Student: The target is the FeS assembly SUF system protein: MGDISEDQIMEQLEEVVDPEFDINIVDLGLIYEVTVEGNKVDILMTLTTRGCPFHGIFRDIINEELNKLDGVEEIDIELTFDPHWDPEMMSDEARREFGNIPGRSAF

The starting nanobody, numbered sequentially along its chain, is: QVQLVESGGRLVQTGGSLRLSCAASGDTSGLRIVGWFRQAPGKEREFVAAIQLKTGRTYYADSVAGRFTISRDNAKNTVALQMNSLKPEDTAIYYCAANEVDPGLGQKYYWGQGTQVTVSS

Folding the sequences together gives this model.
């Protein structure tokens, strides 16, 4: 039984990059609440838009990243849009970084 | 604006293979992810596979992992879905989808019209 803390979970979530924005989900402001009870991690989070068809990719990436931590046995991810995500929820660094990203990907 | 057109759907036998193609036209420079979804009659549309254009990283639904491969051809401005070991459960309309993100954090999602894949027993 490892000593998993909420701070450790948040730190690990910083490694999870949103594939649409190329910004980690913590800096993007998507994580509203993390609670840890023994080996169970509960995550309350949002998406940048309610209608994103690719949201399932987040769930897979989050599960993959958090399962790298010893002592994580159960991960529950709950989506909420109360409150809705707002660009002001991004960190200052993330807002500056995103404002400078040119459209470079070609299909 | 971006337009997506799927092609390649047809009738195939169980165990067979099929390659779908998604061609994009218009200004595609803002696209970040291209993916495939499918919808069987009476079921909700489900995610199949996606590719992140910047990195080439791919993602697959558990139900198709190991059987389907998503890839891109930058020279042809297309994304393909190679489907192997097909099962009757793979029967569906397959849709190409893409997202576009701009500096103002505006998001647009584009969908093709779909291509029918039918896997017979």
């Amino acid at each position: 039984m490892g000593d998993i803390s909420e701070d450790q979970i948040m730190e690990q979530l910083e490694e999870v990059v949103d594939p649409e924005f190329d910004i980690n989900i913590v800096d993007l402001g998507l994580i509203y609440e993390v609670t840890v009870e023994g080996n169970k991690v509960d995550i309350l989070m949002t998406l940048t838009t309610r209608g994103c068809p690719f949201h399932g990719i987040f769930r897979d990436i989050i599960n993959e990243e958090l399962n790298k931590l010893d002592g994580v046995e159960e991960i529950d991810i709950e989506l909420t849009f109360d409150p809705h995500w707002d660009p002001e929820m991004m960190s200052d660094e993330a807002r500056r970084e995103f404002g400078n990203i040119p459209g470079r990907s070609a299909f | 604006q971006v337009q997506l057109v799927e092609s390649g759907g047809r009738l195939v036998q169980t165990g067979g293979s099929l390659r779908l193609s998604c061609a994009a036209s218009g200004d595609t420079s803002g696209l970040r992810i291209v993916g495939w979804f499918r919808q069987a009659p009476g079921k909700e549309r489900e995610f199949v596979a996606a590719i992140q254009l910047k990195t080439g990283r791919t993602y697959y639904a558990d139900s198709v992992a190991g059987r389907f491969t998503i890839s891109r051809d930058n020279a042809k401005n297309t994304v393909a879905l190679q489907m192997n070991s097909l099962k009757p459960e793979d029967t569906a309309i397959y849709y190409c989808a893409a997202n576009e993100v701009d500096p103002g954090l505006g998001q647009k999602y584009y969908w093709g019209q779909g291509t029918q894949v039918t896997v017979s027993s």

Tutor: All structures and binding outcomes here are computed, with no affinity measurements behind them.

Student: What does G35S in CDR1 do?

Tutor: Predicted affinity decreases. Gly35 only grazes the target's Phe54, and with serine the complex cannot be modelled reliably. There may be little room here for a side chain.

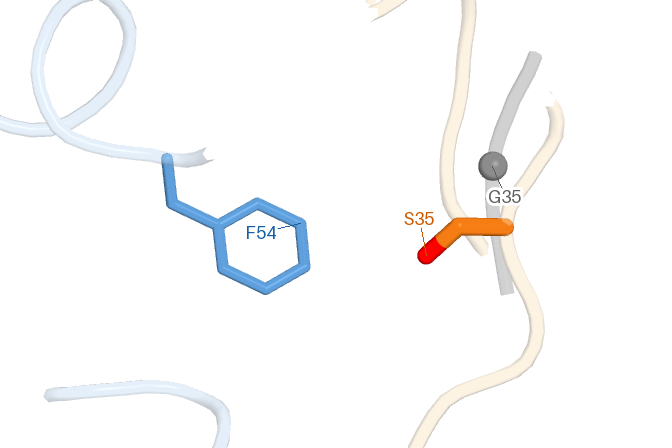
G35S beside target Phe54, with the old side chain gray, the new one orange and target residues blue. These views use one predicted model apiece and draw its polar contacts as dashes; the description keeps to bonds found in a majority of the models.

Student: How about L31W in CDR1 with R57N in CDR2?

Tutor: Predicted affinity is about unchanged. Leu31 rests against the target's Phe107 and Arg57 forms a salt bridge with its Glu64. Neither replacement keeps a stable contact, so both interactions seem dispensable.

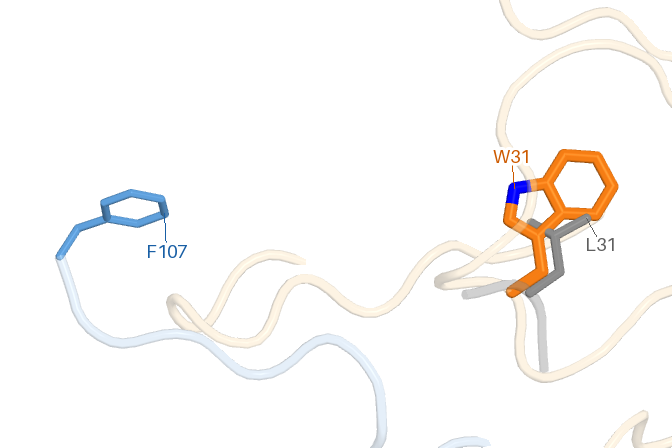
L31W and target Phe107.

Student: And I33Y in CDR1 with Y109T in CDR3?

Tutor: The pair sharply decreases predicted affinity. Ile33 lies against the target's Pro19, Glu20 and Phe54, and Tyr109 against its Thr49, Cys52 and Pro53. No dependable binding mode emerges once one grows and the other shrinks, and either edit could be responsible.

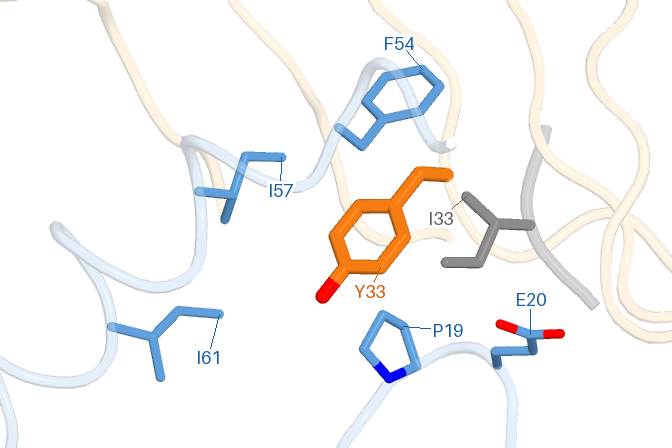
I33Y among target Pro19, Glu20, Phe54, Ile57 and Ile61.

Student: What happens with T28E in CDR1?

Tutor: There is no real change in predicted affinity. Glutamate gives up threonine's contact with the target's Phe107, apparently a minor one.

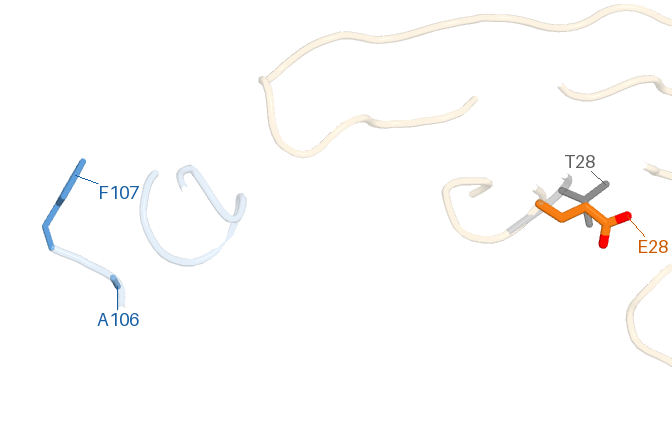
T28E near target Ala106 and Phe107.

Student: What about L31F with I33V?

Tutor: Predicted affinity holds level. Phe31 still meets the target's Phe107, and the smaller Val33 keeps all three of isoleucine's partners. Added contacts, from binder Arg72 to target Ala106 and binder Tyr109 to target Glu20, bring no net benefit.

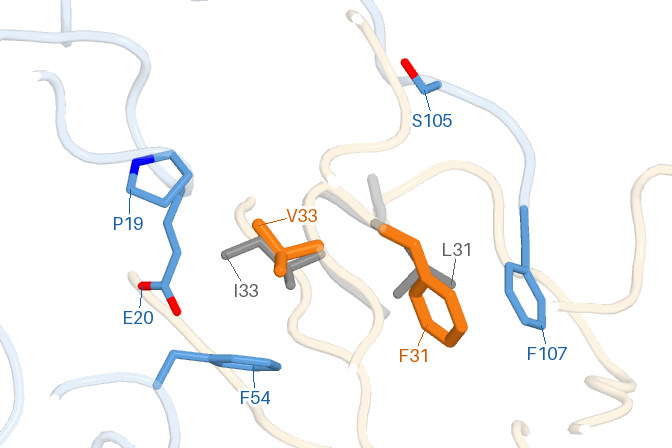
L31F and I33V with target Pro19, Glu20, Phe54 and Phe107.

Student: And I33L alone?

Tutor: Predicted affinity increases, making this variant the current lead. Leucine keeps the target's Pro19 and Phe54 but leaves its Glu20. The contacts alone don't explain the gain; perhaps branching farther from the backbone fits those two nonpolar rings better.

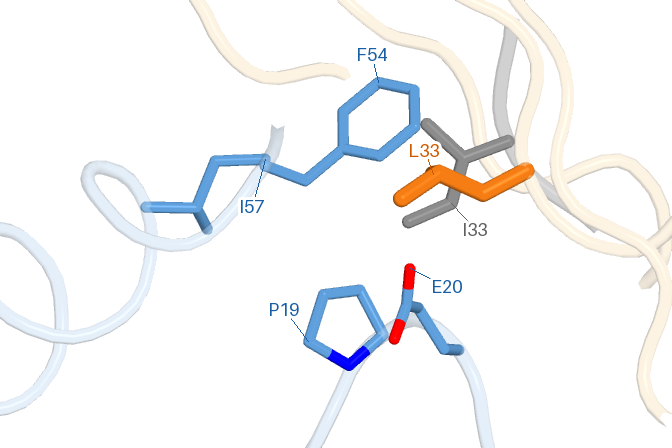
I33L with target Pro19, Glu20, Phe54 and Ile57.

Student: How does R32F in CDR1 fare with T55K in CDR2?

Tutor: It decreases predicted affinity. In the current lead, Arg32 hydrogen-bonds to the backbone of the target's Phe21, whereas phenylalanine merely brushes its Glu20. Lys55 reaches the target's Asp22 for a salt bridge, which threonine does not, but binder Lys54 loses its own bridge there. Binder Tyr109 also loses its hydrogen bond to target Glu20.

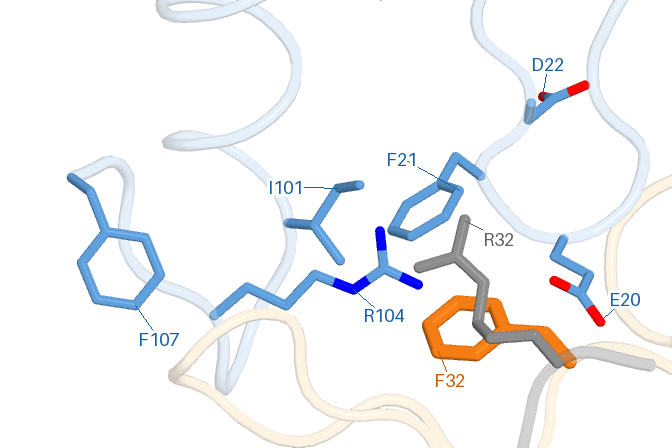
R32F near target Glu20, Phe21 and Asp22.

Student: What of R32Y with R57L?

Tutor: Against the current lead, predicted affinity decreases. Tyr32 lies on the target's Pro19 and Glu20 without arginine's backbone bond, and Leu57 loses a faint contact with its Ile61. Binder Tyr109 again lets go of target Glu20 and Phe54.

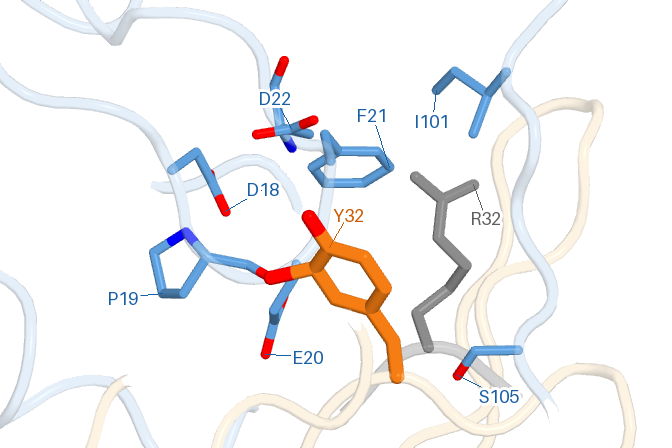
R32Y near target Pro19, Glu20, Phe21 and Asp22.

Student: And R32K with P103L in CDR3?

Tutor: A decrease in predicted affinity follows. Leu103 contacts the target's Phe98 more fully than proline does, but Lys32 misses the bond to its Phe21. Arginine's guanidinium group may offer more than charge, although each replacement at 32 comes with a second edit.

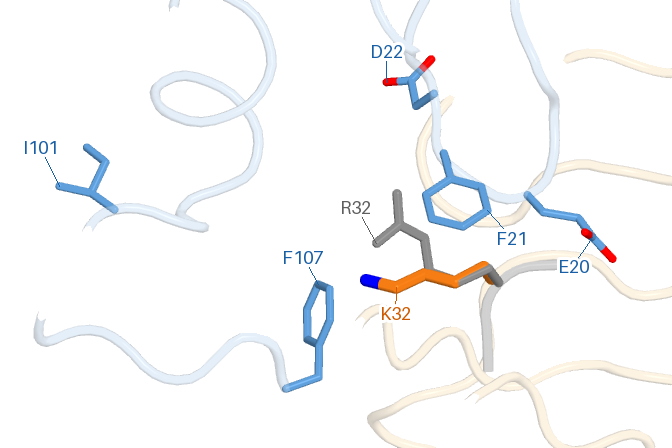
R32K beside target Glu20, Phe21 and Asp22.

Student: What does Y109L do by itself?

Tutor: Predicted affinity decreases. Tyrosine hydrogen-bonds to the target's Glu20 while covering its Cys52, Pro53 and Phe54; leucine keeps only Pro53. A broad ring with a polar tip seems to suit this partly nonpolar, partly acidic patch.

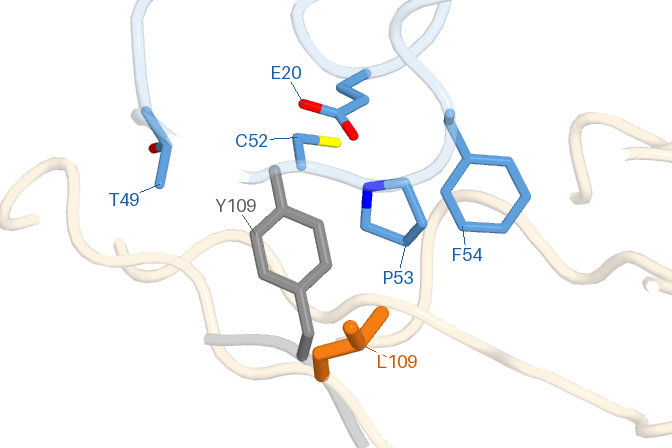
Y109L with target Glu20, Cys52, Pro53 and Phe54.

Student: How about L33G with Y109F?

Tutor: Predicted affinity decreases steeply, and the binder has no convincing placement. Glycine removes the side chain that meets the target's Pro19 and Phe54, while phenylalanine lacks the hydroxyl that bonds to its Glu20. The two effects cannot be separated.

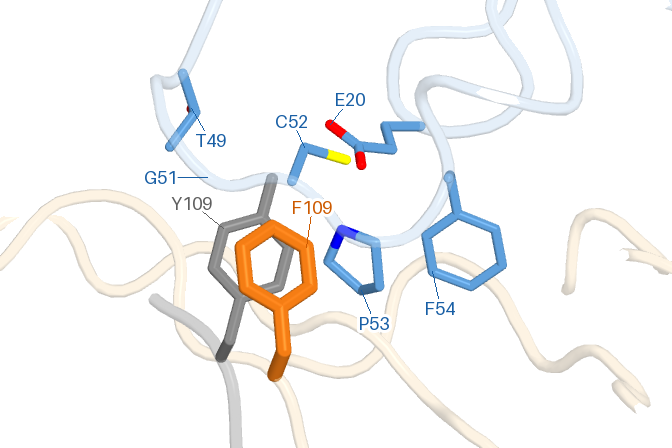
Y109F with target Glu20, Cys52, Pro53 and Phe54.

Student: And G30A in CDR1 with Y109T?

Tutor: This variant shows a decrease in predicted affinity. Position 30 has no lasting contact either way. Thr109 retains just the target's Pro53, and binder Gln107 loses its hydrogen bond to target Thr48, so removing the tyrosine is the likelier cause.

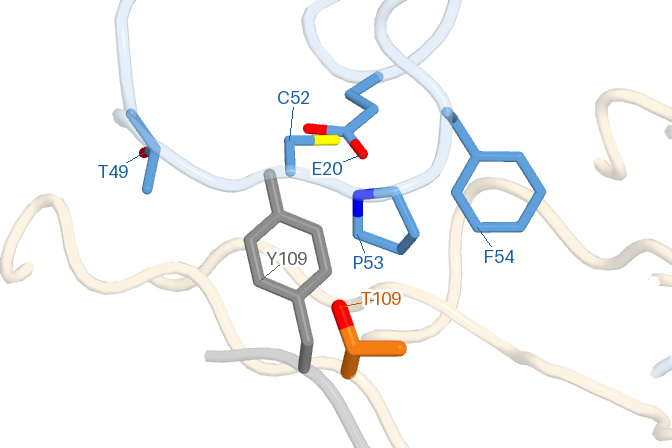
Y109T with target Glu20, Cys52, Pro53 and Phe54.

Student: What about D102L with Y109R, both in CDR3?

Tutor: The decrease in predicted affinity is large. Asp102 has no regular partner on the target, while Tyr109 has several. Arginine may substitute poorly for its ring, but the modelled complex is too uncertain to show new contacts.

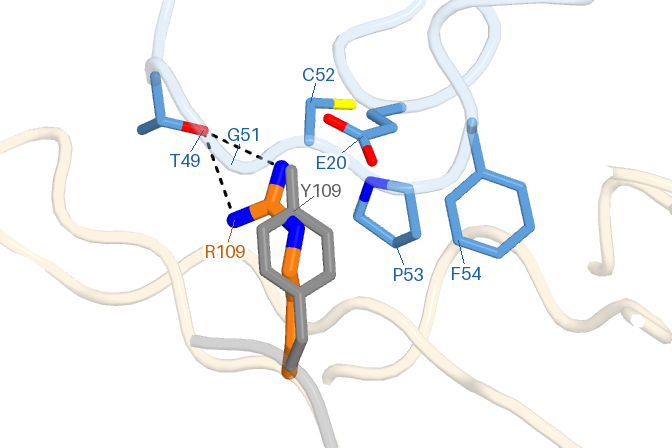
Y109R near target Glu20, Cys52, Pro53 and Phe54.

Student: How does T55R fare with V101I in CDR3?

Tutor: Predicted affinity increases, and both edits join I33L in the current lead. Arg55 forms a salt bridge with the target's Asp22, where threonine makes no stable contact. Valine only skims the target's Glu20 and Phe21; the larger Ile101 sits against both and reaches its Phe98. Charge pairing and fuller nonpolar packing could each contribute.

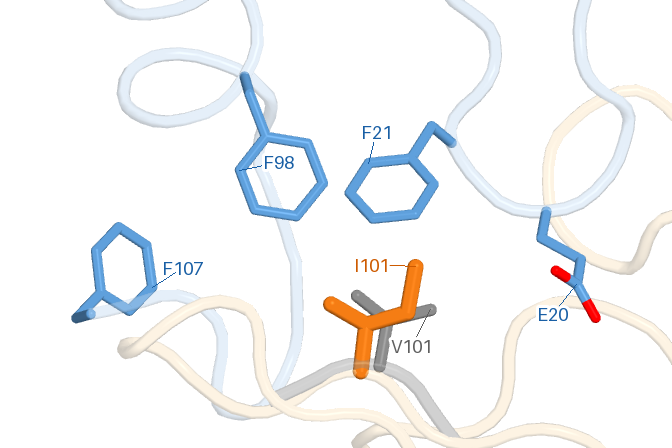
V101I with target Glu20, Phe21 and Phe98.

Student: And L33W with Y109R?

Tutor: Together they greatly decrease predicted affinity. Trp33 hydrogen-bonds to the target's Glu20 but loses leucine's contact with its Pro19. Arg109 also pairs with that glutamate, yet abandons the target's Thr49, Cys52 and Phe54, and binder Asp62 ends up near target Asp60, a like charge. The new polar bonds seem unable to repay these costs.

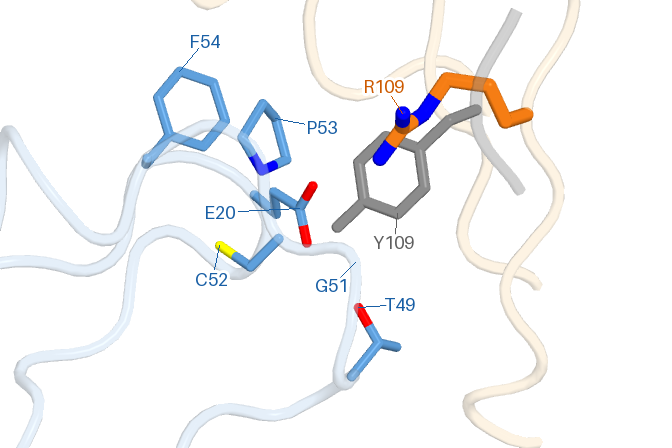
Y109R with target Glu20, Thr49, Cys52, Pro53 and Phe54.

Student: What comes of L33F with Y59S in CDR2?

Tutor: Predicted affinity decreases markedly, with no trustworthy arrangement of the complex. Phenylalanine may crowd leucine's place by the target's Phe54, while serine removes the ring that spans its Pro19, Ile57 and Ile61.

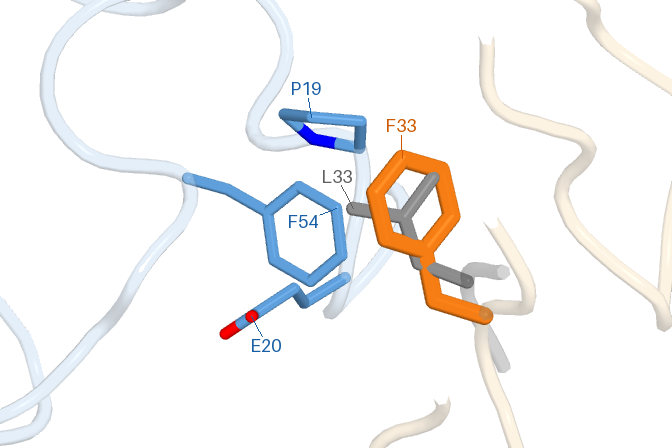
L33F with target Pro19, Glu20 and Phe54.

Student: How about V34I in CDR1 with I101D?

Tutor: The result is a large decrease in predicted affinity. Ile34 loses only a light touch on the target's Phe54. Asp101 gains a salt bridge to the target's Arg104 but forfeits isoleucine's contacts with its Glu20, Phe21 and Phe98. A carboxylate probably fits badly among two aromatic rings and another acid.

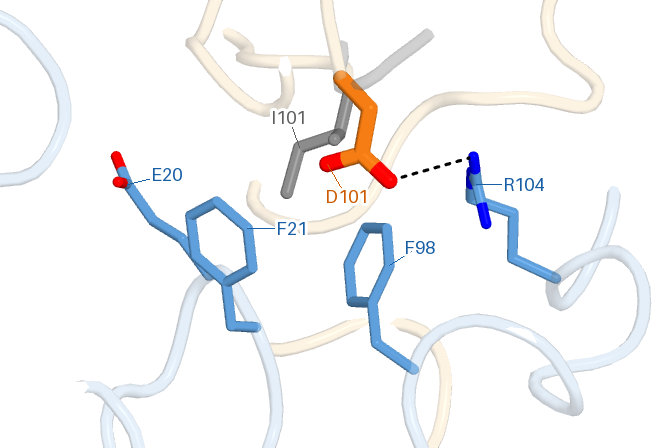
I101D with target Glu20, Phe21, Phe98 and Arg104.

Student: And L31V with Q52N in CDR2?

Tutor: Predicted affinity increases, so both edits are kept. Leu31 has no firm contact in the current lead, and valine just grazes the target's Ser105. The shorter Asn52 preserves glutamine's hydrogen bonds to the target's Asp22 and Pro19 backbone. Binder Arg32 and Arg57 gain salt bridges to target Asp22 and Glu64, respectively, so the benefit may be indirect, and neither edit can take sole credit.

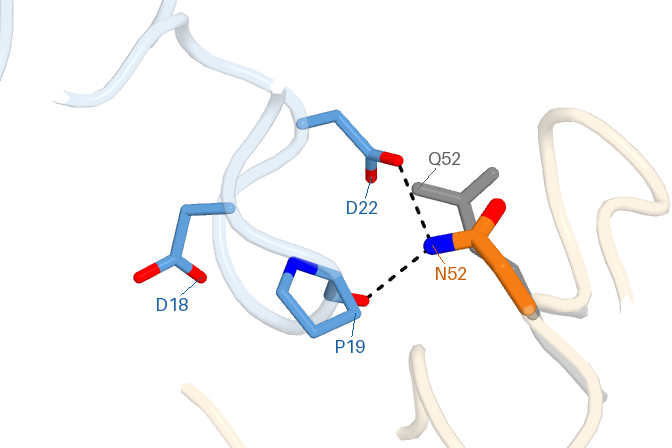
Q52N with target Asp18, Pro19 and Asp22.

Student: Which design is best overall?

Tutor: That last variant, carrying L31V, I33L, Q52N, T55R and V101I. Its predicted affinity is far above the starting design's, and its interface is modelled with confidence.

Its sequence is: QVQLVESGGRLVQTGGSLRLSCAASGDTSGVRLVGWFRQAPGKEREFVAAINLKRGRTYYADSVAGRFTISRDNAKNTVALQMNSLKPEDTAIYYCAANEIDPGLGQKYYWGQGTQVTVSS

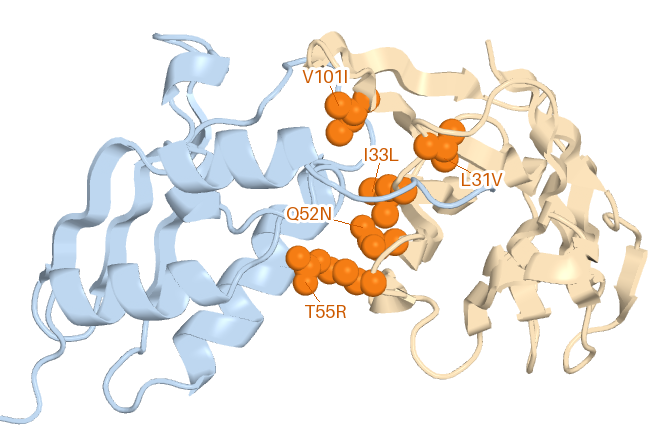
The final complex, with the target pale blue, the binder pale orange and side chains that differ from the start as orange spheres.

Student: What does this target want from a binder?

Tutor: The predictions favor nonpolar packing edged with polar bonds. On the binder, that means leucine at 33 against the target's Pro19 and Phe54, and tyrosine at 109 covering its Cys52, Pro53 and Phe54 while bonding to its Glu20. Paired edits also point to isoleucine at 101 by the target's Phe21 and Phe98, tyrosine at 59 over its Ile57 and Ile61, and arginines at 32 and 55 with asparagine at 52 around its Asp22. Positions 28, 31 and 57 look more forgiving.

The predictions disfavor serine at 35 and replacing Tyr109. Less certainly, since other edits accompany them, they disfavor glycine or aromatic rings at 33, replacing Arg32, and an acid at 101. Above all, they argue against trading broad packing for a single salt bridge.